# A nanobody against a helix-turn-helix protein from Jatrophihabitans

The nanobody covers a largely hydrophobic surface on a helix-turn-helix protein from Jatrophihabitans sp. GAS493. Several helices and their neighbouring loops contribute aliphatic side chains and a phenylalanine, with histidines, an aspartate and an arginine among them. Every structure and outcome here is an in silico prediction, and nothing has been measured.

Target: MTTMTESPTVDLDQAAAICGVSKATIRKWVQRQHIRRLPGGRYDVHELLHWIDTRDPDALFARAGIAMRDRP

Starting nanobody: QVQLVESGGGSVQAGGSLRLSCAASGSPILIVVMGWFRQAPGKEREGVAALIVFSGRTYYADSVKGRFTVSLDNAKNTVYLQMNSLKPEDTALYYCAALVLGSDSSGNPYMKDYWGQGTQVTVSA

Co-folded model of the target and the binder:
């Protein structure tokens, strides 16, 4: 049974597209141990999304079109 | 590829409660965010509440904090909006929305919004 919480893996091009960054940025995140490069050059989708959320708590809500804004 | 079906709307007196449901179906790679928007006649649509599926972290509009609660049943792919202490100003068409990671016909991933058809909530004074 598939649930909403299962985490697929993706390749480098796909990881960059999902995260909205360059492939070089994905490689930098691996080098700095924020995310792991899995066998076969794969990346865990939940790990990628968790890192995005950690870096910027508003990022995923903003991509969903739900404003989560702090006014300066 | 993803379908969202809302239910649970209706009419209630001020101070009452309603629980909205939104069931997701289809074959996404992953549903990332699920949430609720609302639109009253003559007003712009506004975000109400949402959650990040994999972590459970939530968002609430200031106007509903403390009164509304968003929650998820992973086993049923269903998000709920519990609305307590309802006010006439909460009257609106409520939409479920989801940010989905999907795969196109070539196997390329994409992130896309999906929307339900809406369920009416009417709060009388």
């Amino acid at each position: 049974m598939t649930t909403m919480t299962e985490s697929p893996t993706v390749d480098l091009d796909q990881a960059a597209a999902i995260c909205g960054v360059s492939k070089a940025t994905i490689r930098k995140w691996v080098q700095r141990q924020h995310i792991r490069r899995l066998p076969g050059g794969r990346y865990d989708v939940h790990e990628l999304l968790h890192w995005i959320d950690t870096r910027d708590p508003d990022a995923l809500f903003a991509r969903a079109g739900i404003a989560m804004r702090d006014r300066p | 590829q993803v379908q969202l079906v809302e239910s649970g709307g209706g009419s209630v007196q001020a101070g009452g409660s309603l629980r909205l449901s939104c069931a997701a179906s289809g074959s996404p790679i992953l549903i990332v965010v699920m949430g609720w928007f609302r639109q009253a006649p003559g007003k712009e649509r506004e975000g109400v509440a949402a959650l990040i599926v994999f972590s459970g972290r939530t968002y609430y509009a200031d106007s509903v904090k403390g009164r509304f609660t968003v929650s998820l049943d992973n086993a049923k792919n269903t998000v709920y909006l519990q609305m307590n202490s309802l006010k006439p100003e909460d009257t609106a068409l409520y939409y479920c929305a989801a940010l989905v990671l999907g795969s196109d016909s070539s196997g390329n991933p994409y992130m896309k919004d999906y929307w339900g058809q809406g369920t009416q909530v009417t709060v009388s004074a």

Numbering runs sequentially along each chain, without an antibody scheme. Each variant is built on, and compared with, the working design, meaning the best one so far.

## CDR3 against Ile18 and Val45

Let's talk about L101K. It is predicted to hurt binding badly. The binder's Leu101 rests against target Ile18 and Val45, and with lysine there the complex has no reliable placement. The likely difficulty is putting a charge against two aliphatic side chains that cannot compensate for its lost hydration.

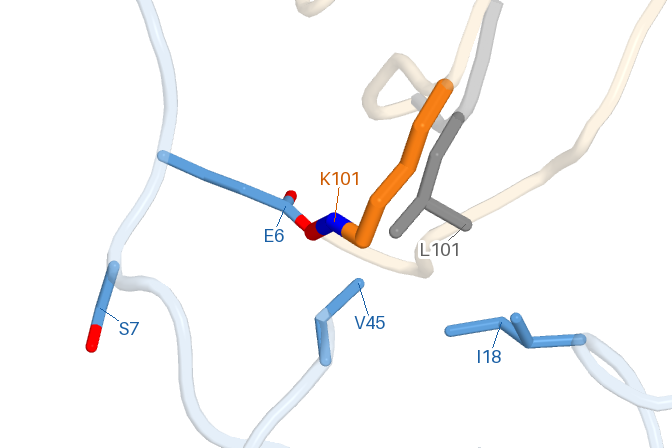
L101K near target Ile18 and Val45, with the old side chain gray, the new one orange and target residues blue. The close-ups each come from a single predicted structure, whose polar contacts are dashed; some don't hold up in repeat predictions, and the text doesn't count them.

## CDR2 along the target's helices

V53T/R57L/Y59F comes out as affinity-reducing in the prediction. The binder's Arg57 forms a salt bridge with target Asp53, and both lies against target Pro57 and hydrogen-bonds to its backbone. Leucine merely grazes Asp53. Binder Phe59 keeps the tyrosine's contacts with target Phe61 and Met68, but loses Ile66 and a hydrogen bond to the Ala67 backbone, meeting Arg71 instead. Binder position 53 makes no lasting contact either way. The nanobody shifts, and this variant alone cannot apportion the blame.

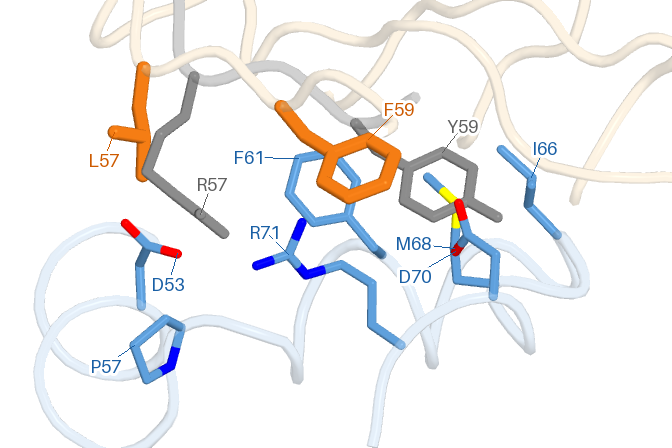
Y59F and R57L near target Asp53, Pro57, Phe61, Ile66, Met68 and Arg71.

Once V53T is in the sequence by itself, predicted affinity is higher. Neither valine nor threonine holds a steady contact with the target, so the contacts do not explain the gain. V53T enters the working design.

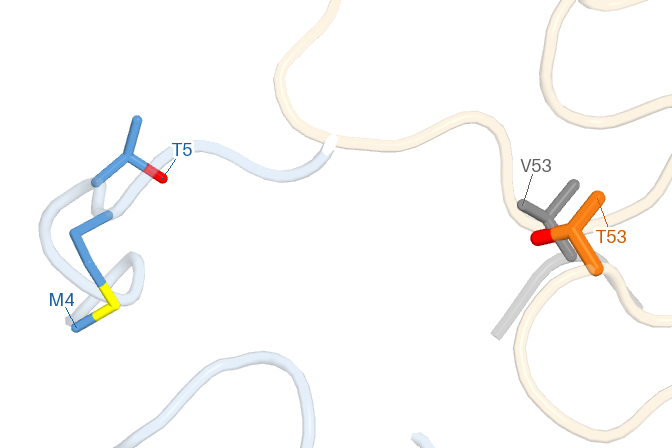
V53T with target Met4 and Thr5.

For modelled binding, R57L alone is very harmful. The binder loses its salt bridge to target Asp53 and its hold on Pro57, and the leucine settles against Phe61 as the nanobody moves. Arginine's reach and charged tip seem to fix the orientation in a way a shorter, nonpolar side chain cannot.

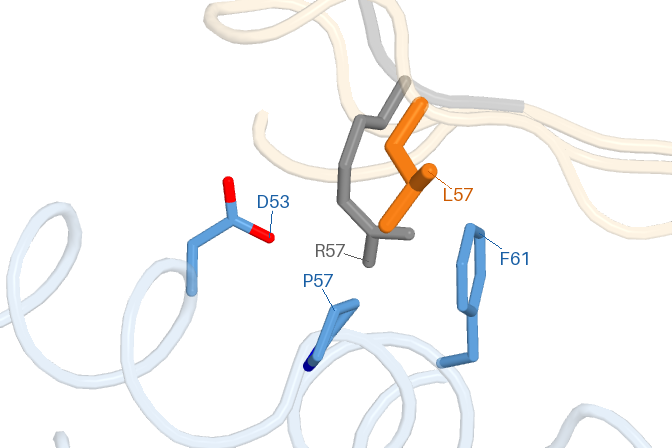
R57L near target Asp53, Pro57 and Phe61.

The F54R variant is expected to bind worse. The binder's Phe54 lies across target Leu49, His50 and Leu60, whereas arginine contacts only His46, with a hydrogen bond. CDR3 also loses contacts with target Gln14, Ile18 and Arg63. The new polar bond apparently does not repay the loss of a broad aromatic face.

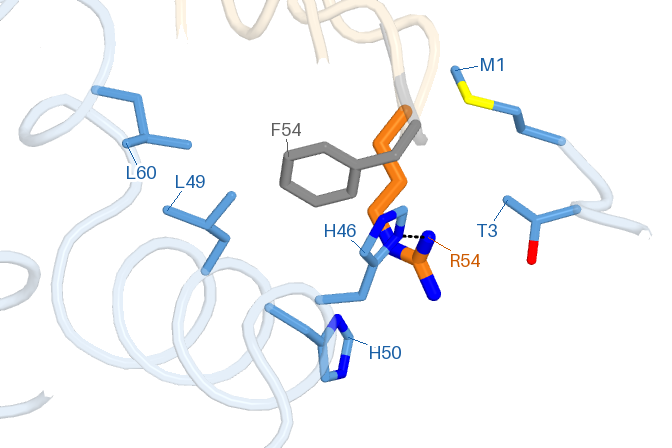
F54R near target His46, Leu49, His50 and Leu60.

## Contacts spread across the CDRs

Let's turn to L51V/Y59V/L101I. It leaves predicted binding about where it is. Binder position 51 only brushes target Phe61, before and after. Binder Val59 keeps Phe61 and exchanges Ile66 for Met68, while binder Ile101 keeps target Ile18 and exchanges Val45 for Leu49. The binder's Ile52 also loses target Leu60. Hydrophobic contacts mostly replace one another, which may be why the combination is tolerated. It is not kept.

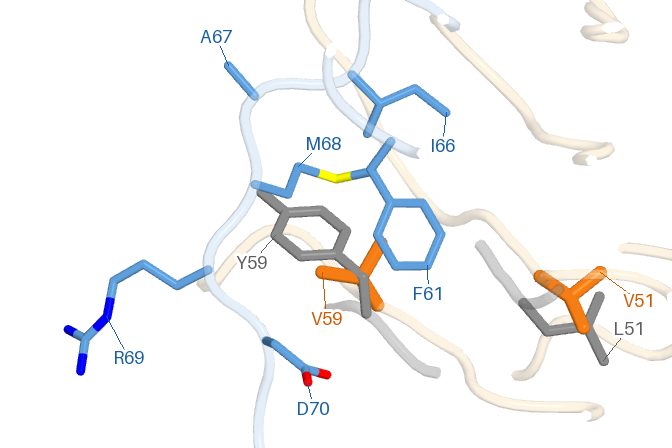
Y59V and L51V near target Phe61, Ile66 and Met68.

The prediction for P28A/L30G/P109L is affinity-neutral. The binder's Leu30 gives up target His46 on becoming glycine, while Ala28 and other binder residues pick up the target's N-terminus, around Met1 and Thr3. Binder Leu109 covers target Val10, Gln14 and Ile18 as proline does, though Leu101 loses target Val45. Gains and losses may simply cancel, and the working design stands.

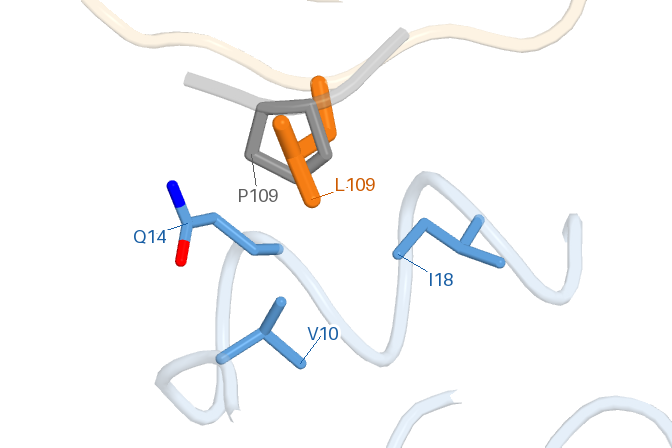
P109L against target Val10, Gln14 and Ile18.

With L30Y/V33G/R57Y in the sequence, computed affinity is far lower. No dependable pose emerges. In the working design, binder Leu30 touches target His46, and binder Val33 sits against target Leu60, Phe61 and Ala64. Glycine removes that central side chain, and tyrosine cannot reproduce Arg57's salt bridge. Either could be costly, but none of the three effects is isolated.

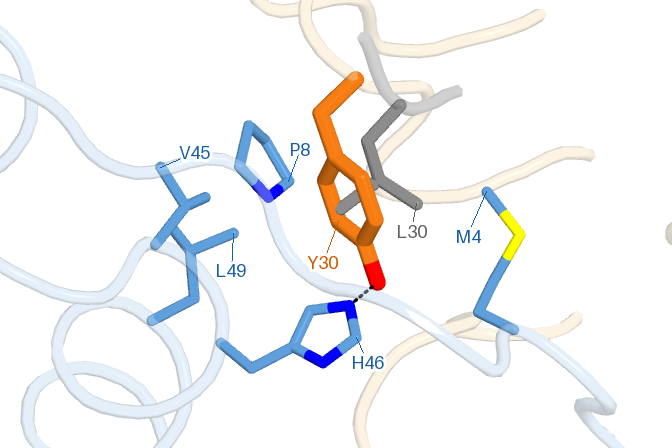
L30Y near target Pro8, Val45, His46 and Leu49.

For predicted binding, P109Y is inconsequential. Tyrosine meets the same target residues as proline: Val10, Gln14 and Ile18. This site seems to accept a larger side chain without rewarding it, and proline stays.

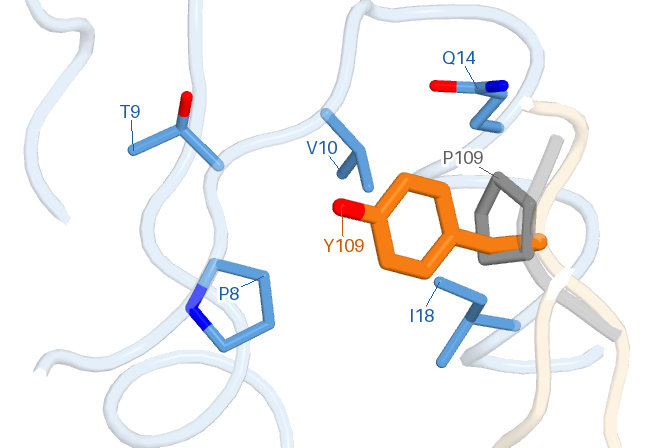
P109Y against target Val10, Gln14 and Ile18.

The L51E variant is modelled to bind about as well. Glutamate, like leucine, scarcely reaches target Phe61, so the charge probably lies outside the packed interface. The working design keeps leucine.

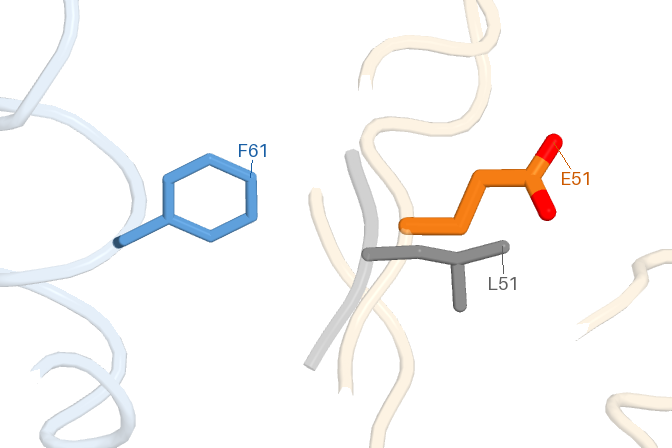
L51E beside target Phe61.

## CDR3 and the neighbouring loop positions

Consider L99N/G102L/P109L. It makes little difference to predicted binding. Binder Asn99 retains target Ala64 but loses Arg63, binder Leu109 retains target Val10 and Gln14 but loses Ile18, and position 102 stays clear of the target. Elsewhere, binder Phe54 gains target His46, while binder Val32 and Met111 lose Leu60 and Arg63, respectively. The interface appears to absorb this rearrangement, which is not carried forward.

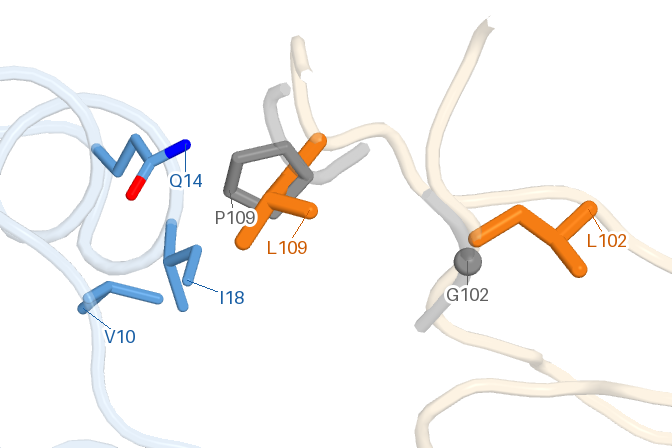
P109L and G102L with target Val10, Gln14 and Ile18.

D113N registers as affinity-enhancing in the model. The binder's aspartate has no stable contact, whereas asparagine hydrogen-bonds to the backbone of target Arg63 and lies against Ala64. An amide can donate a hydrogen bond to a backbone carbonyl, which a carboxylate cannot, and that plausibly explains the gain. D113N joins the working design.

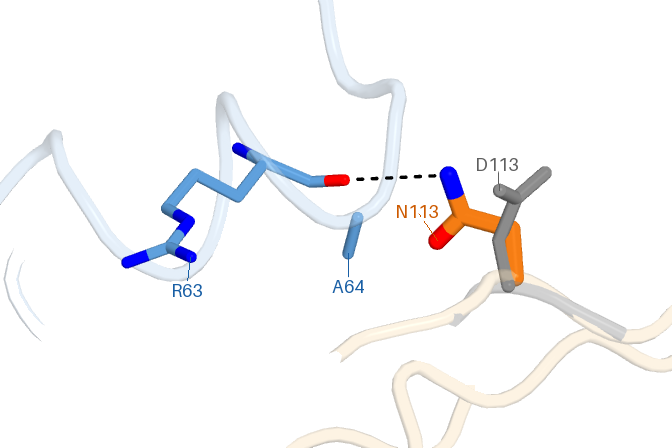
D113N beside target Arg63 and Ala64.

Once P28V/I52L/S103P is in place, affinity is expected to be higher. Binder Leu52 keeps the isoleucine's contacts with target Leu60 and Phe61 and adds Asp53, while positions 28 and 103 remain off the target. Binder Ala50 gains target Ile66, and binder Phe54 gains His46. In CDR3, Pro109 trades target Ile18 for Val10, Met111 leaves target Arg63, and Asn113 loses its hydrogen bond. Better CDR2 packing is a reasonable guess, although changes in loop shape could also contribute. All three substitutions are carried forward.

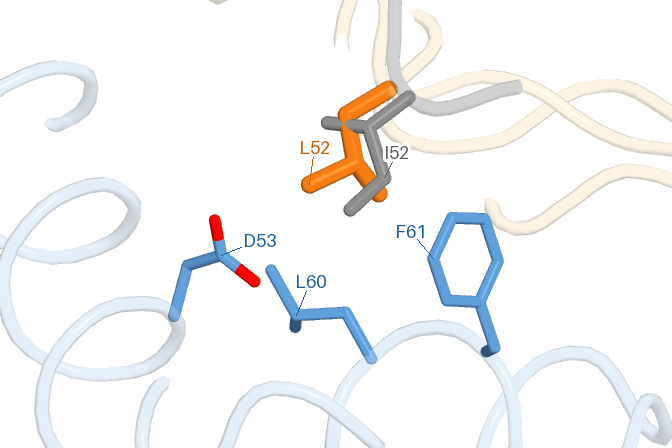
I52L against target Asp53, Leu60 and Phe61.

For computed binding, G102D matters little. Neither residue engages the target. Elsewhere the binder gains contacts with target Met4 and a hydrogen bond to Gln14, while losing contacts with Val10, Leu60 and Ile66. These may offset each other, and glycine stays.

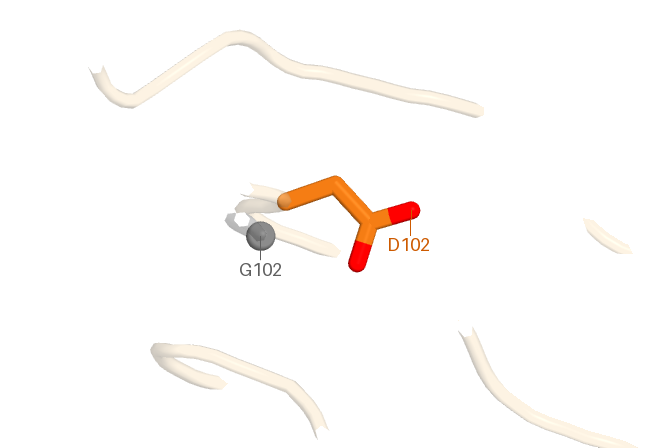
G102D, with no target residue close enough to be drawn.

## CDR2 over Leu60 and Phe61

The A50I variant is predicted to bind worse. The binder's Ala50 touches target Phe61 and Ile66, but isoleucine keeps only Phe61, and the nanobody shifts. Binder Val33 loses Phe61, and binder Leu52 loses target Asp53 and Leu60. Binder Phe54 gains target Asp53 and a backbone hydrogen bond to target His50, evidently too little in return. The branched side chain probably crowds a space suited to a methyl group.

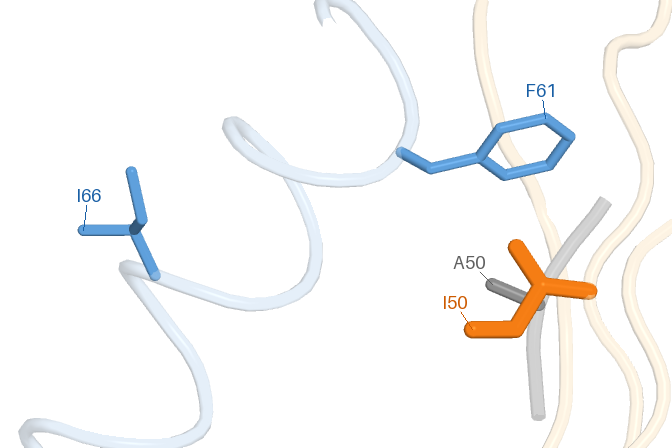
A50I beside target Phe61 and Ile66.

Let's look at L52F. It hurts modelled binding severely. The binder's leucine spans target Asp53, Leu60 and Phe61, while phenylalanine reaches only Phe61. Binder Val33 loses target Phe61 and Ala64, and binder Ala50 loses Ile66, despite new contacts from binder Phe37 to Met68 and Phe54 to Asp53. Since isoleucine and leucine both fit here, the ring is probably too bulky for its neighbours to stay seated.

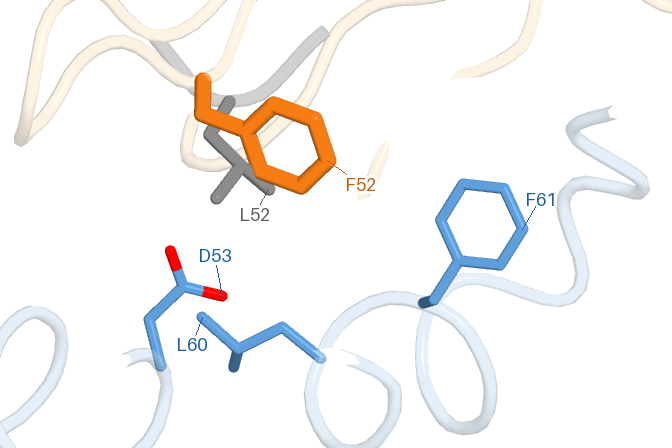
L52F near target Asp53, Leu60 and Phe61.

## What this surface wants from a binder

The best design carries P28V/I52L/V53T/S103P/D113N. Its interface is confidently modelled, and its predicted binding is far better than that of the starting nanobody.

Final nanobody: QVQLVESGGGSVQAGGSLRLSCAASGSVILIVVMGWFRQAPGKEREGVAALLTFSGRTYYADSVKGRFTVSLDNAKNTVYLQMNSLKPEDTALYYCAALVLGPDSSGNPYMKNYWGQGTQVTVSA

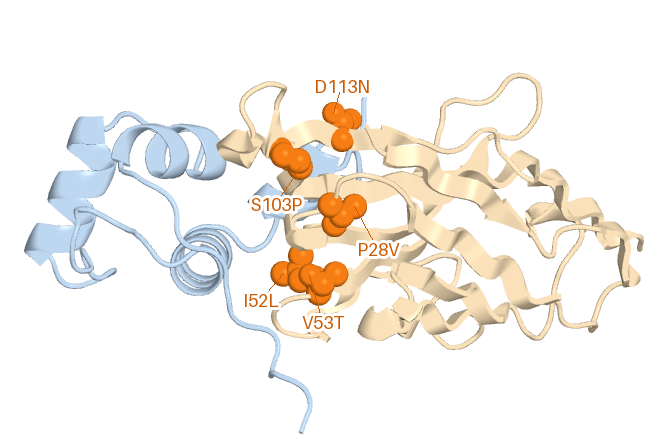
The final complex, with the target pale blue, the binder pale orange and side chains that differ from the start as orange spheres.

The predictions favor a close hydrophobic fit around target Leu60 and Phe61, supplied by binder Val33, a small residue at 50 and a mid-sized aliphatic one at 52. They favor binder Phe54 across target Leu49 and the nearby histidines, binder Arg57 paired with target Asp53, and an aliphatic residue at 101 against target Ile18. Threonine at binder 53 and asparagine at 113 are also preferred, although neither holds a steady contact in the final model.

Binder positions 51, 102 and 109 look permissive, and 59 tolerates valine, at least in combination. The changes to avoid, by these predictions, are extra bulk at 50 or 52, positive charge at 54 or 101, and loss of the arginine at 57.